# Side-chain replacements in a minibinder against a Pseudomonas DksA domain protein

The target is a DnaK suppressor protein DksA N-terminal domain-containing protein from Pseudomonas, possibly a single domain of it: MTKEELLAMPAADYMNDVQLAFFRNLLLARLEELHVHYRDGKVQLESLENAADPADQAGVEEQRMFLGRSLQRDAAAIQEVKVALNDMESSYGFSVLTGEPIGLERLLVCPTAMYTVDEQNRRERHQLHLARTA

The starting design is a minibinder of 66 residues: MTTKEIFAMMTRDELEALRAQLQGEAEEVADEYDAMGDPSFEALVESLLTMHSYSRRLVIIRKLLA

Co-folded model of the target and the binder:
């Protein structure tokens, strides 16, 4: 099934077995991509060698922190994908805030999205407001 | 009894009140999730599972009120 065929389906078909199978395959591909990236980052981290010169060692420590944060982001993304795959039998594609459909177009760009576009915009405006008044 | 069976026994007014309560709780959990800096793996997973538990219940309520 193509993206165009998916988007042409009637609204009443939202997250039927066909659409869920499409997104399950999308999430599995994303999961594999993340596992490869994580393993590559681990190899890079393990290959770092300490330096005798203190200035050079500071650079090694900065790179170690960068790789560590990258691995943490990958691990978080992996868990988001796993939780989304677990939802396939219940509520995948529906907002965690309201239970409203997130929408196919949004999920094609971000298959682990938890909010609708409107909900995301509202939450971002609220966070911007708090930052300006703090 | 399953969550669907329990909710199916509720009146429309009770379901609407529960929906509003769950939506408020979900917003609070989402705020906590969005504010996480470098959470432990356990804290991250627990937060994600909690957020997704709200979608499961809210979808059931939405179908019953439809």
């Amino acid at each position: 099934m193509t993206k165009e065929e998916l988007l042409a389906m009637p609204a009443a078909d939202y997250m039927n077995d066909v659409q869920l199978a499409f997104f399950r395959n999308l999430l599995l591909a994303r999961l594999e991509e993340l596992h490869v990236h994580y393993r590559d980052g681990k190899v890079q981290l393990e290959s770092l060698e300490n330096a005798a010169d203190p200035a050079d060692q500071a650079g090694v420590e900065e790179q170690r922190m960068f790789l560590g944060r990258s691995l943490q982001r990958d691990a978080a993304a992996i868990q988001e994908v796993k939780v989304a795959l677990n939802d396939m039998e219940s509520s995948y594609g529906f907002s965690v805030l309201t239970g409203e459909p997130i929408g196919l177009e949004r999920l094609l760009v971000c298959p682990t999205a938890m909010y609708t576009v409107d909900e995301q915009n509202r939450r971002e405006r609220h966070q911007l407001h708090l930052a300006r008044t703090a | 009894m399953t969550t669907k069976e329990i909710f199916a026994m509720m009146t429309r007014d009770e379901l609407e009140a529960l929906r509003a309560q769950l939506q408020g709780e979900a917003e609070e959990v989402a705020d906590e999730y969005d504010a996480m800096g470098d959470p432990s793996f356990e804290a991250l997973v627990e937060s994600l599972l909690t957020m997704h538990s709200y979608s499961r219940r809210l979808v059931i309520i939405r179908k019953l009120l439809a």

The binder's third helix lies against a target helix bearing Ala76, Gln79, Glu80, Val83 and Asp87, and against target loops that include Val96, Leu97, Thr98 and Met114. Its second helix brings acidic side chains to the target's Arg122 and Arg123.

All structures and binding effects described here come from computation rather than measurement. Each mutant is compared with the baseline, the best design up to that point.

## L48I

Leu48, in the binder's third helix, rests against the target's Gln79, Glu80, Val83 and Met114. Replacing it with isoleucine is expected to hurt binding severely. Ile48 keeps only Glu80 and Val83, and the binder's Tyr33, Met51 and Val59 also lose contacts. Branching next to the backbone probably changes the side chain's reach and unsettles the surrounding fit.

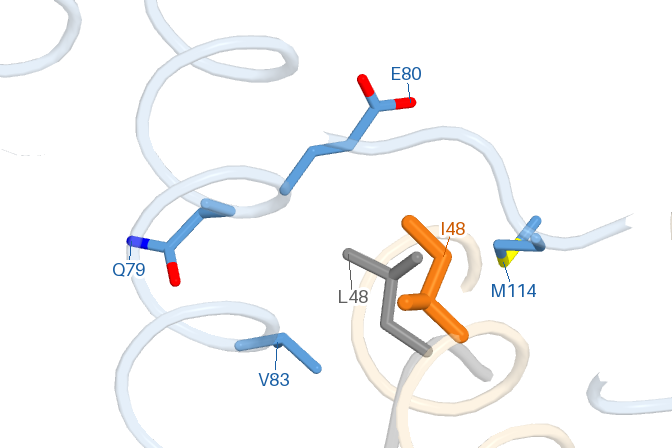
L48I beside target Gln79, Glu80, Val83 and Met114, with the old side chain gray, the new one orange and target residues blue. In every panel, a dashed line is a polar contact in that particular model; only those that persist from model to model count as bonds in the text.

## D34S

Serine replaces the binder's Asp34, a second-helix residue that forms a salt bridge with target Arg123. Predicted binding is essentially unchanged, so aspartate stays. Ser34 only grazes the target's Arg123 and Gln127, while binder Leu58 gains contact with target Leu97. The bridge may be dispensable because the binder's Glu27 and Asp31 pair with the same arginine.

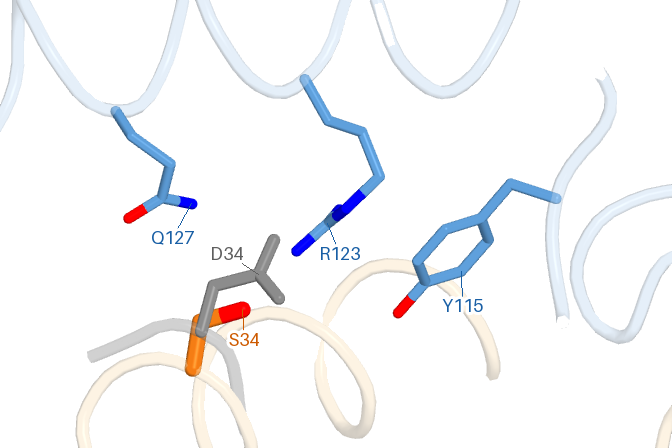
D34S with target Tyr115, Arg123 and Gln127.

## S55A

The binder's Ser55, in the third helix, hydrogen-bonds to target Ser91 and touches Val96. Alanine here is expected to help, and this mutant becomes the baseline. Ala55 retains Val96 without the hydrogen bond, although binder His52 loses its own Val96 contact. The contacts do not explain the gain, which may reflect alanine's strong preference for helices.

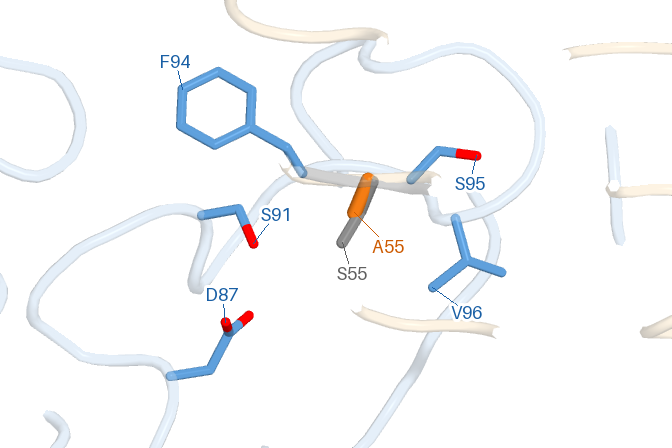
S55A with target Ser91, Phe94 and Val96.

## A55V

The binder's new Ala55, which touches only target Val96, is enlarged to valine. This is expected to hurt, and alanine is retained. Val55 reaches the target's Ser91 and Phe94 as well, but binder Leu44 and Leu49 lose target Gln79 and Val83, respectively. A branched residue less suited to helices may disturb how this helix sits.

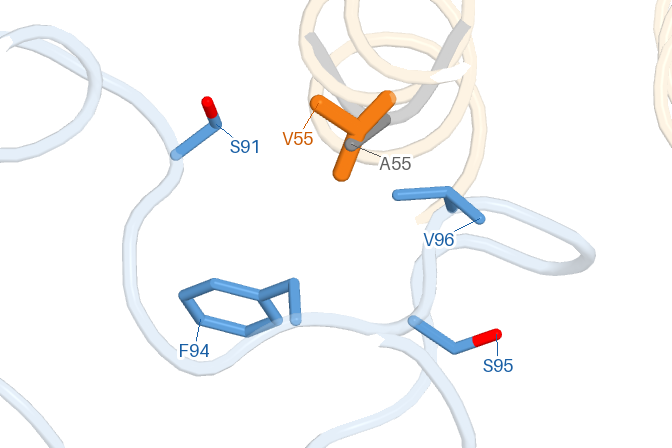
A55V near target Ser91, Phe94 and Val96.

## L58Y

Late in the binder's third helix, Leu58 lies on the target's Leu97 and Thr98. With tyrosine in its place, binding is expected to suffer. Tyr58 keeps both contacts, adds target Gly99 and hydrogen-bonds to the Leu97 backbone. Other contacts form nearby, but the binder's Leu44, Leu48 and Leu49 lose contacts with the target helix. Accommodating the hydroxyl may favor the loop at that helix's expense.

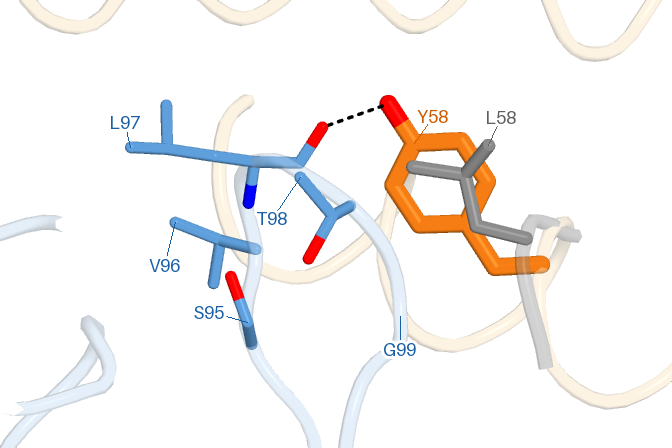
L58Y against the target loop from Ser95 to Gly99.

## E27D

Glu27, in the binder's second helix, touches target Leu97 and forms salt bridges with Arg122 and Arg123. Shortening it to aspartate is expected to hurt greatly. Asp27 makes only marginal contact with Leu97 and Arg123, and both bridges disappear. Since the charge is conserved, the reach of glutamate's extra methylene appears to be what matters.

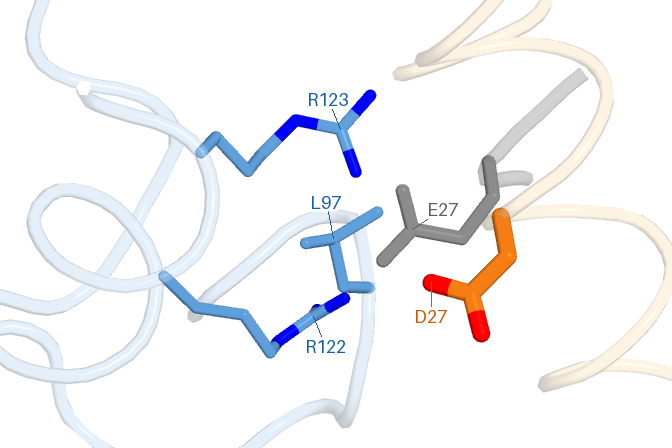
E27D with target Leu97, Arg122 and Arg123.

## L58F

Phenylalanine replaces the binder's Leu58, which contacts target Leu97 and Thr98. The replacement is expected to help and is carried forward. Phe58 spans the target's Val96 through Gly99, and binder Val59 gains target Ser91, though binder Leu44 and Leu48 lose target Gln79 and Val83, respectively. The ring plausibly covers the loop without the demands of tyrosine's hydroxyl.

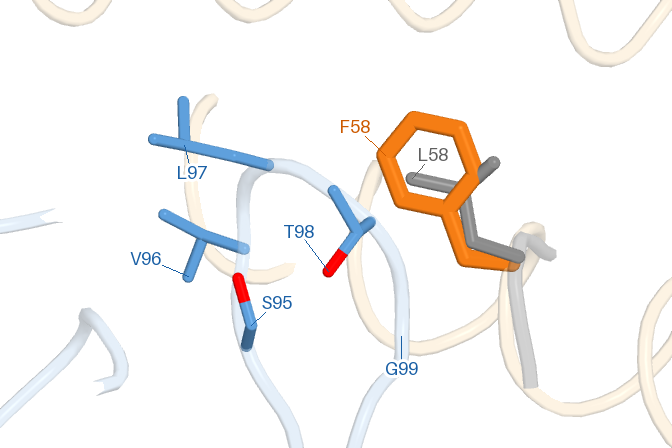
L58F against target Val96, Leu97, Thr98 and Gly99.

## S47F

Ser47, in the binder's third helix, has no persistent contact with the target. Introducing phenylalanine is expected to help, and the baseline now carries S55A+L58F+S47F. Phe47 settles against target Met114, which the binder's Tyr33 and Met51 relinquish, and Met51 also leaves target Tyr115. Elsewhere, binder Gln23 hydrogen-bonds to the backbone of target Thr98, and binder Leu48 regains target Val83. Aromatic packing against methionine is a likely source of the gain, perhaps with help from these adjustments.

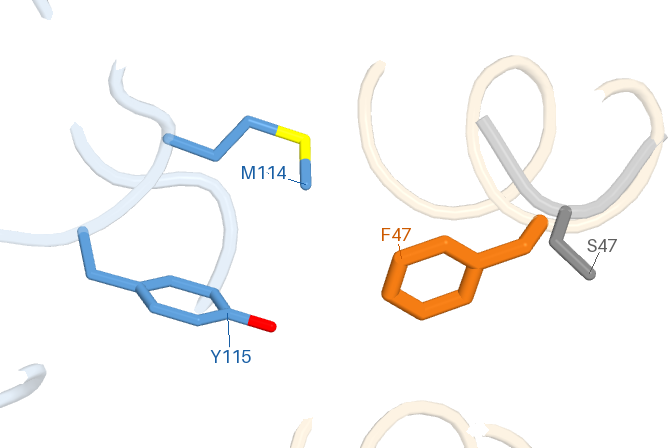
S47F beside target Met114 and Tyr115.

## F41E

Early in the third helix, the binder's Phe41 lies against target Ala75 and Gln79. Glutamate is expected neither to help nor to hurt, and is not adopted. Glu41 gives up Ala75 but touches and hydrogen-bonds to Gln79, so a polar interaction may offset the lost packing.

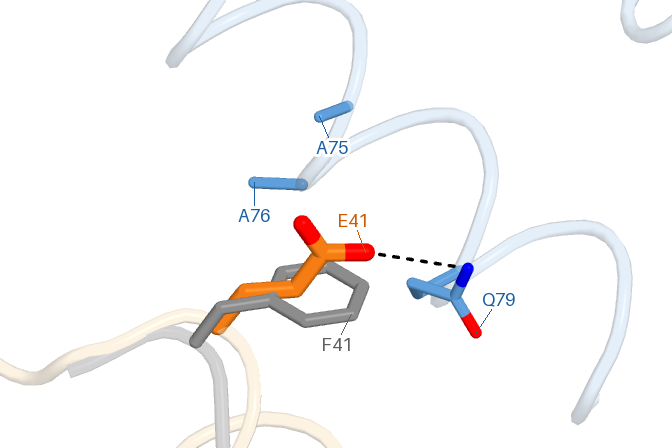
F41E with target Ala75, Ala76 and Gln79.

## R56K

Lysine replaces the binder's Arg56, a third-helix residue that forms a salt bridge with target Asp87 and touches Ser90. The prediction hardly moves, and the baseline stands. Lys56 keeps only Ser90, suggesting that the bridge contributes little, perhaps because binder His52 also engages Asp87.

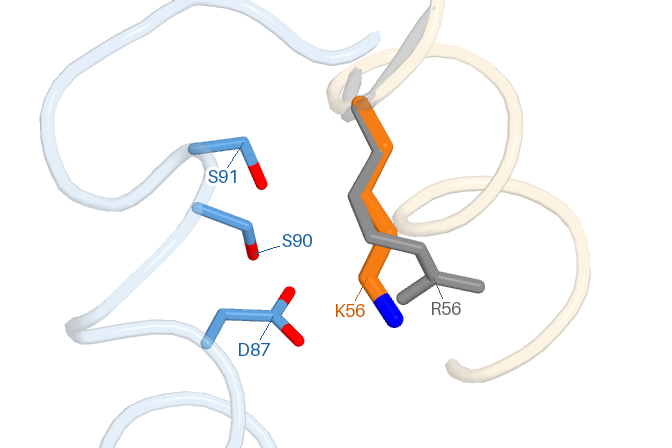
R56K with target Asp87, Ser90 and Ser91.

## A30L

Ala30, in the binder's second helix, hydrogen-bonds through its backbone to target Arg123. Leucine here leaves expected binding much as it was and is not kept. Leu30 contacts the target's Leu97, Tyr115 and Arg123, but the hydrogen bond goes, as do the salt bridges from binder Glu27 and Asp31 to Arg123. The gains and losses seem to cancel.

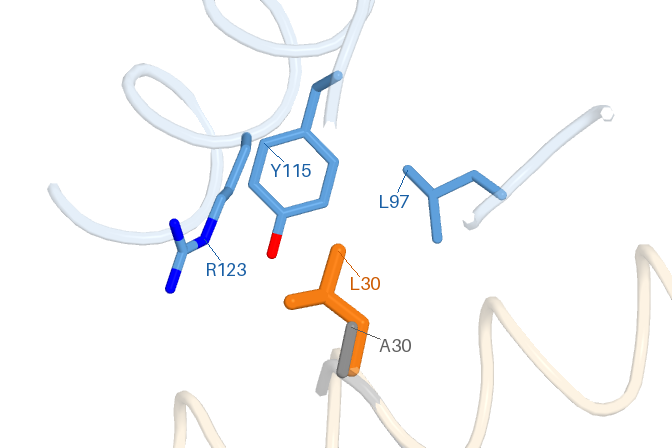
A30L among target Leu97, Tyr115 and Arg123.

## D34N

The binder's Asp34, which in this baseline pairs with target Arg123 and touches Gln127, becomes asparagine. No appreciable effect is expected. Asn34 merely brushes both residues, and binder Ala30 loses its backbone hydrogen bond to Arg123. The charge at position 34 again appears unnecessary.

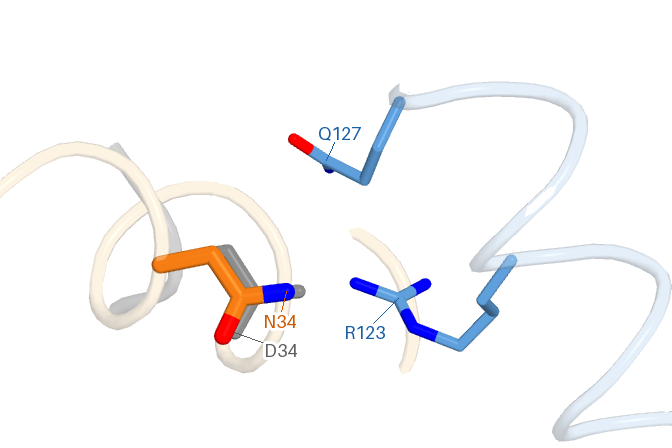
D34N with target Arg123 and Gln127.

## L44F

Leu44, in the binder's third helix, touches target Ala76 and is exchanged for phenylalanine. The mutant is predicted to bind about as well as the baseline, which is retained. Phe44 adds target Glu80 to the Ala76 contact, but a ring probably gains little from lying against an acidic side chain.

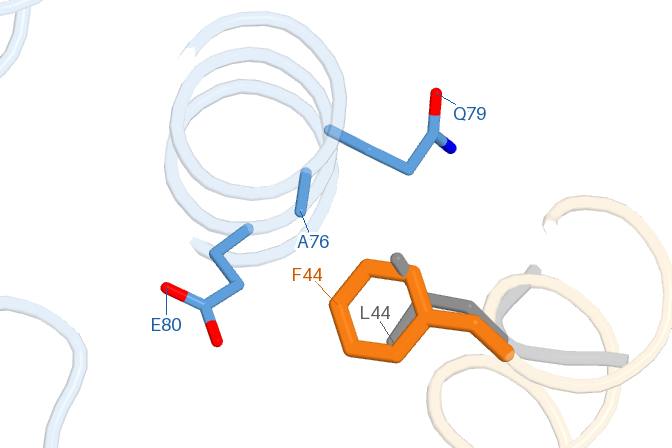
L44F near target Ala76, Gln79 and Glu80.

## F41M

Methionine takes the place of binder Phe41, which contacts target Ala75 and Gln79. Its expected effect is neutral, and phenylalanine stays. Met41 rests on the target's Ala75 and Ala76. Together with the glutamate mutant, this suggests a tolerant position at the edge of the interface.

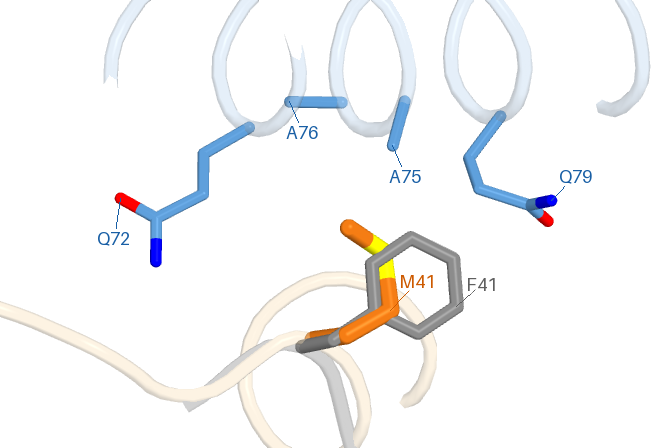
F41M with target Gln72, Ala75, Ala76 and Gln79.

## A26F

In the binder's second helix, Ala26 sits against target Leu97. Phenylalanine at this position is expected to hurt badly. The mutant cannot be placed reliably on the target, so its contacts are unknown. One reasonable inference is that the space beside Leu97 admits a methyl group but not a ring.

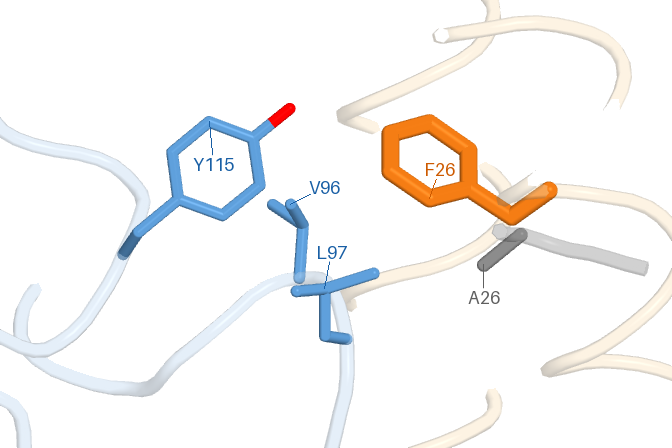
A26F with target Val96, Leu97 and Tyr115.

## F58L

The binder's Phe58, which covers target Val96 through Gly99, is returned to leucine. Little change in binding is expected, and phenylalanine remains. Leu58 touches only target Thr98, so the contacts do not account for the result. The ring's earlier advantage may depend on context, since the binder has acquired Phe47 in the meantime.

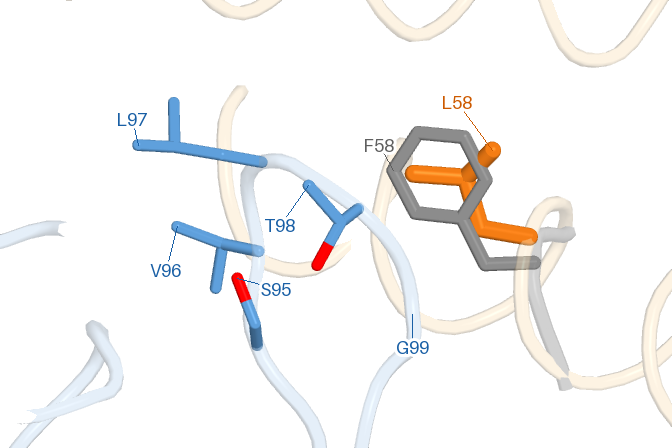
F58L along the target loop from Ser95 to Gly99.

## D34S in the S55A+L58F+S47F background

Serine again replaces binder Asp34, which bridges to target Arg123 and now touches Gln127. Predicted binding stays level, and the baseline is unchanged. This time Ser34 hydrogen-bonds to both residues. Serine is neutral with or without these bonds, which suggests that little depends on this position.

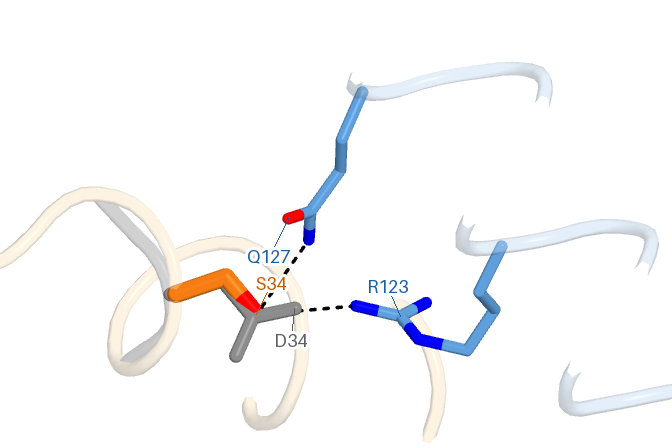
D34S beside target Arg123 and Gln127.

## L44I

Binder Leu44, in contact with target Ala76, is replaced by isoleucine. This is expected to make no real difference, and leucine is kept. Ile44 holds the Ala76 contact, while binder Leu48 loses target Val83. The same exchange is very costly at position 48, so shape probably matters less in this more peripheral location.

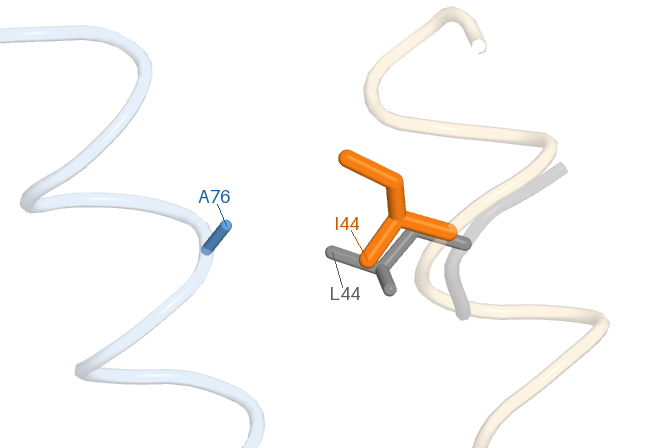
L44I with target Ala76.

## S47F+S55A+L58F

The best design overall carries these three replacements: MTTKEIFAMMTRDELEALRAQLQGEAEEVADEYDAMGDPSFEALVEFLLTMHSYARRFVIIRKLLA

It is predicted to bind far better than the starting design, and its interface is modelled with confidence.

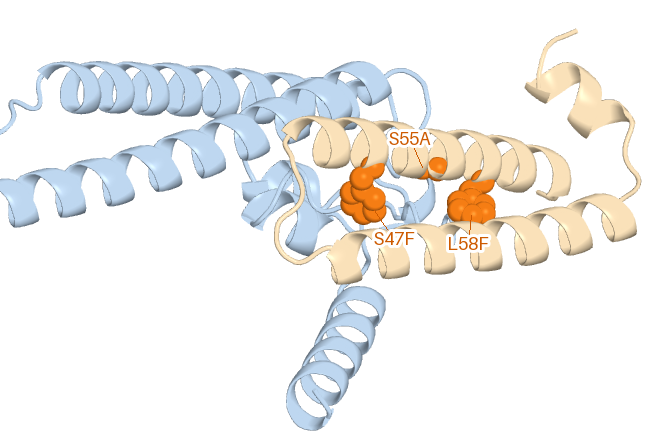
The final complex, with the target pale blue, the binder pale orange and the side chains of S47F+S55A+L58F as orange spheres.

The predictions favor a binder whose third helix presents a closely fitted, largely nonpolar face. Leucine suits position 48, where it spans the target's Gln79, Glu80, Val83 and Met114. Phenylalanine at 47 covers target Met114, and alanine at 55 fares better against target Val96 than serine or valine. Phenylalanine suits position 58, over the target loop, although leucine does about as well once binder Phe47 is present. On the second helix, the predictions favor glutamate at 27, long enough to reach the target's Arg122 and Arg123, and a small residue at 26 beside target Leu97.

Binder positions 30, 34, 41, 44 and 56 tolerate the replacements tried without gaining from them. The choices to avoid, on these predictions, are isoleucine at 48, valine at 55, tyrosine at 58, a shorter acid at 27 and a bulky ring at 26.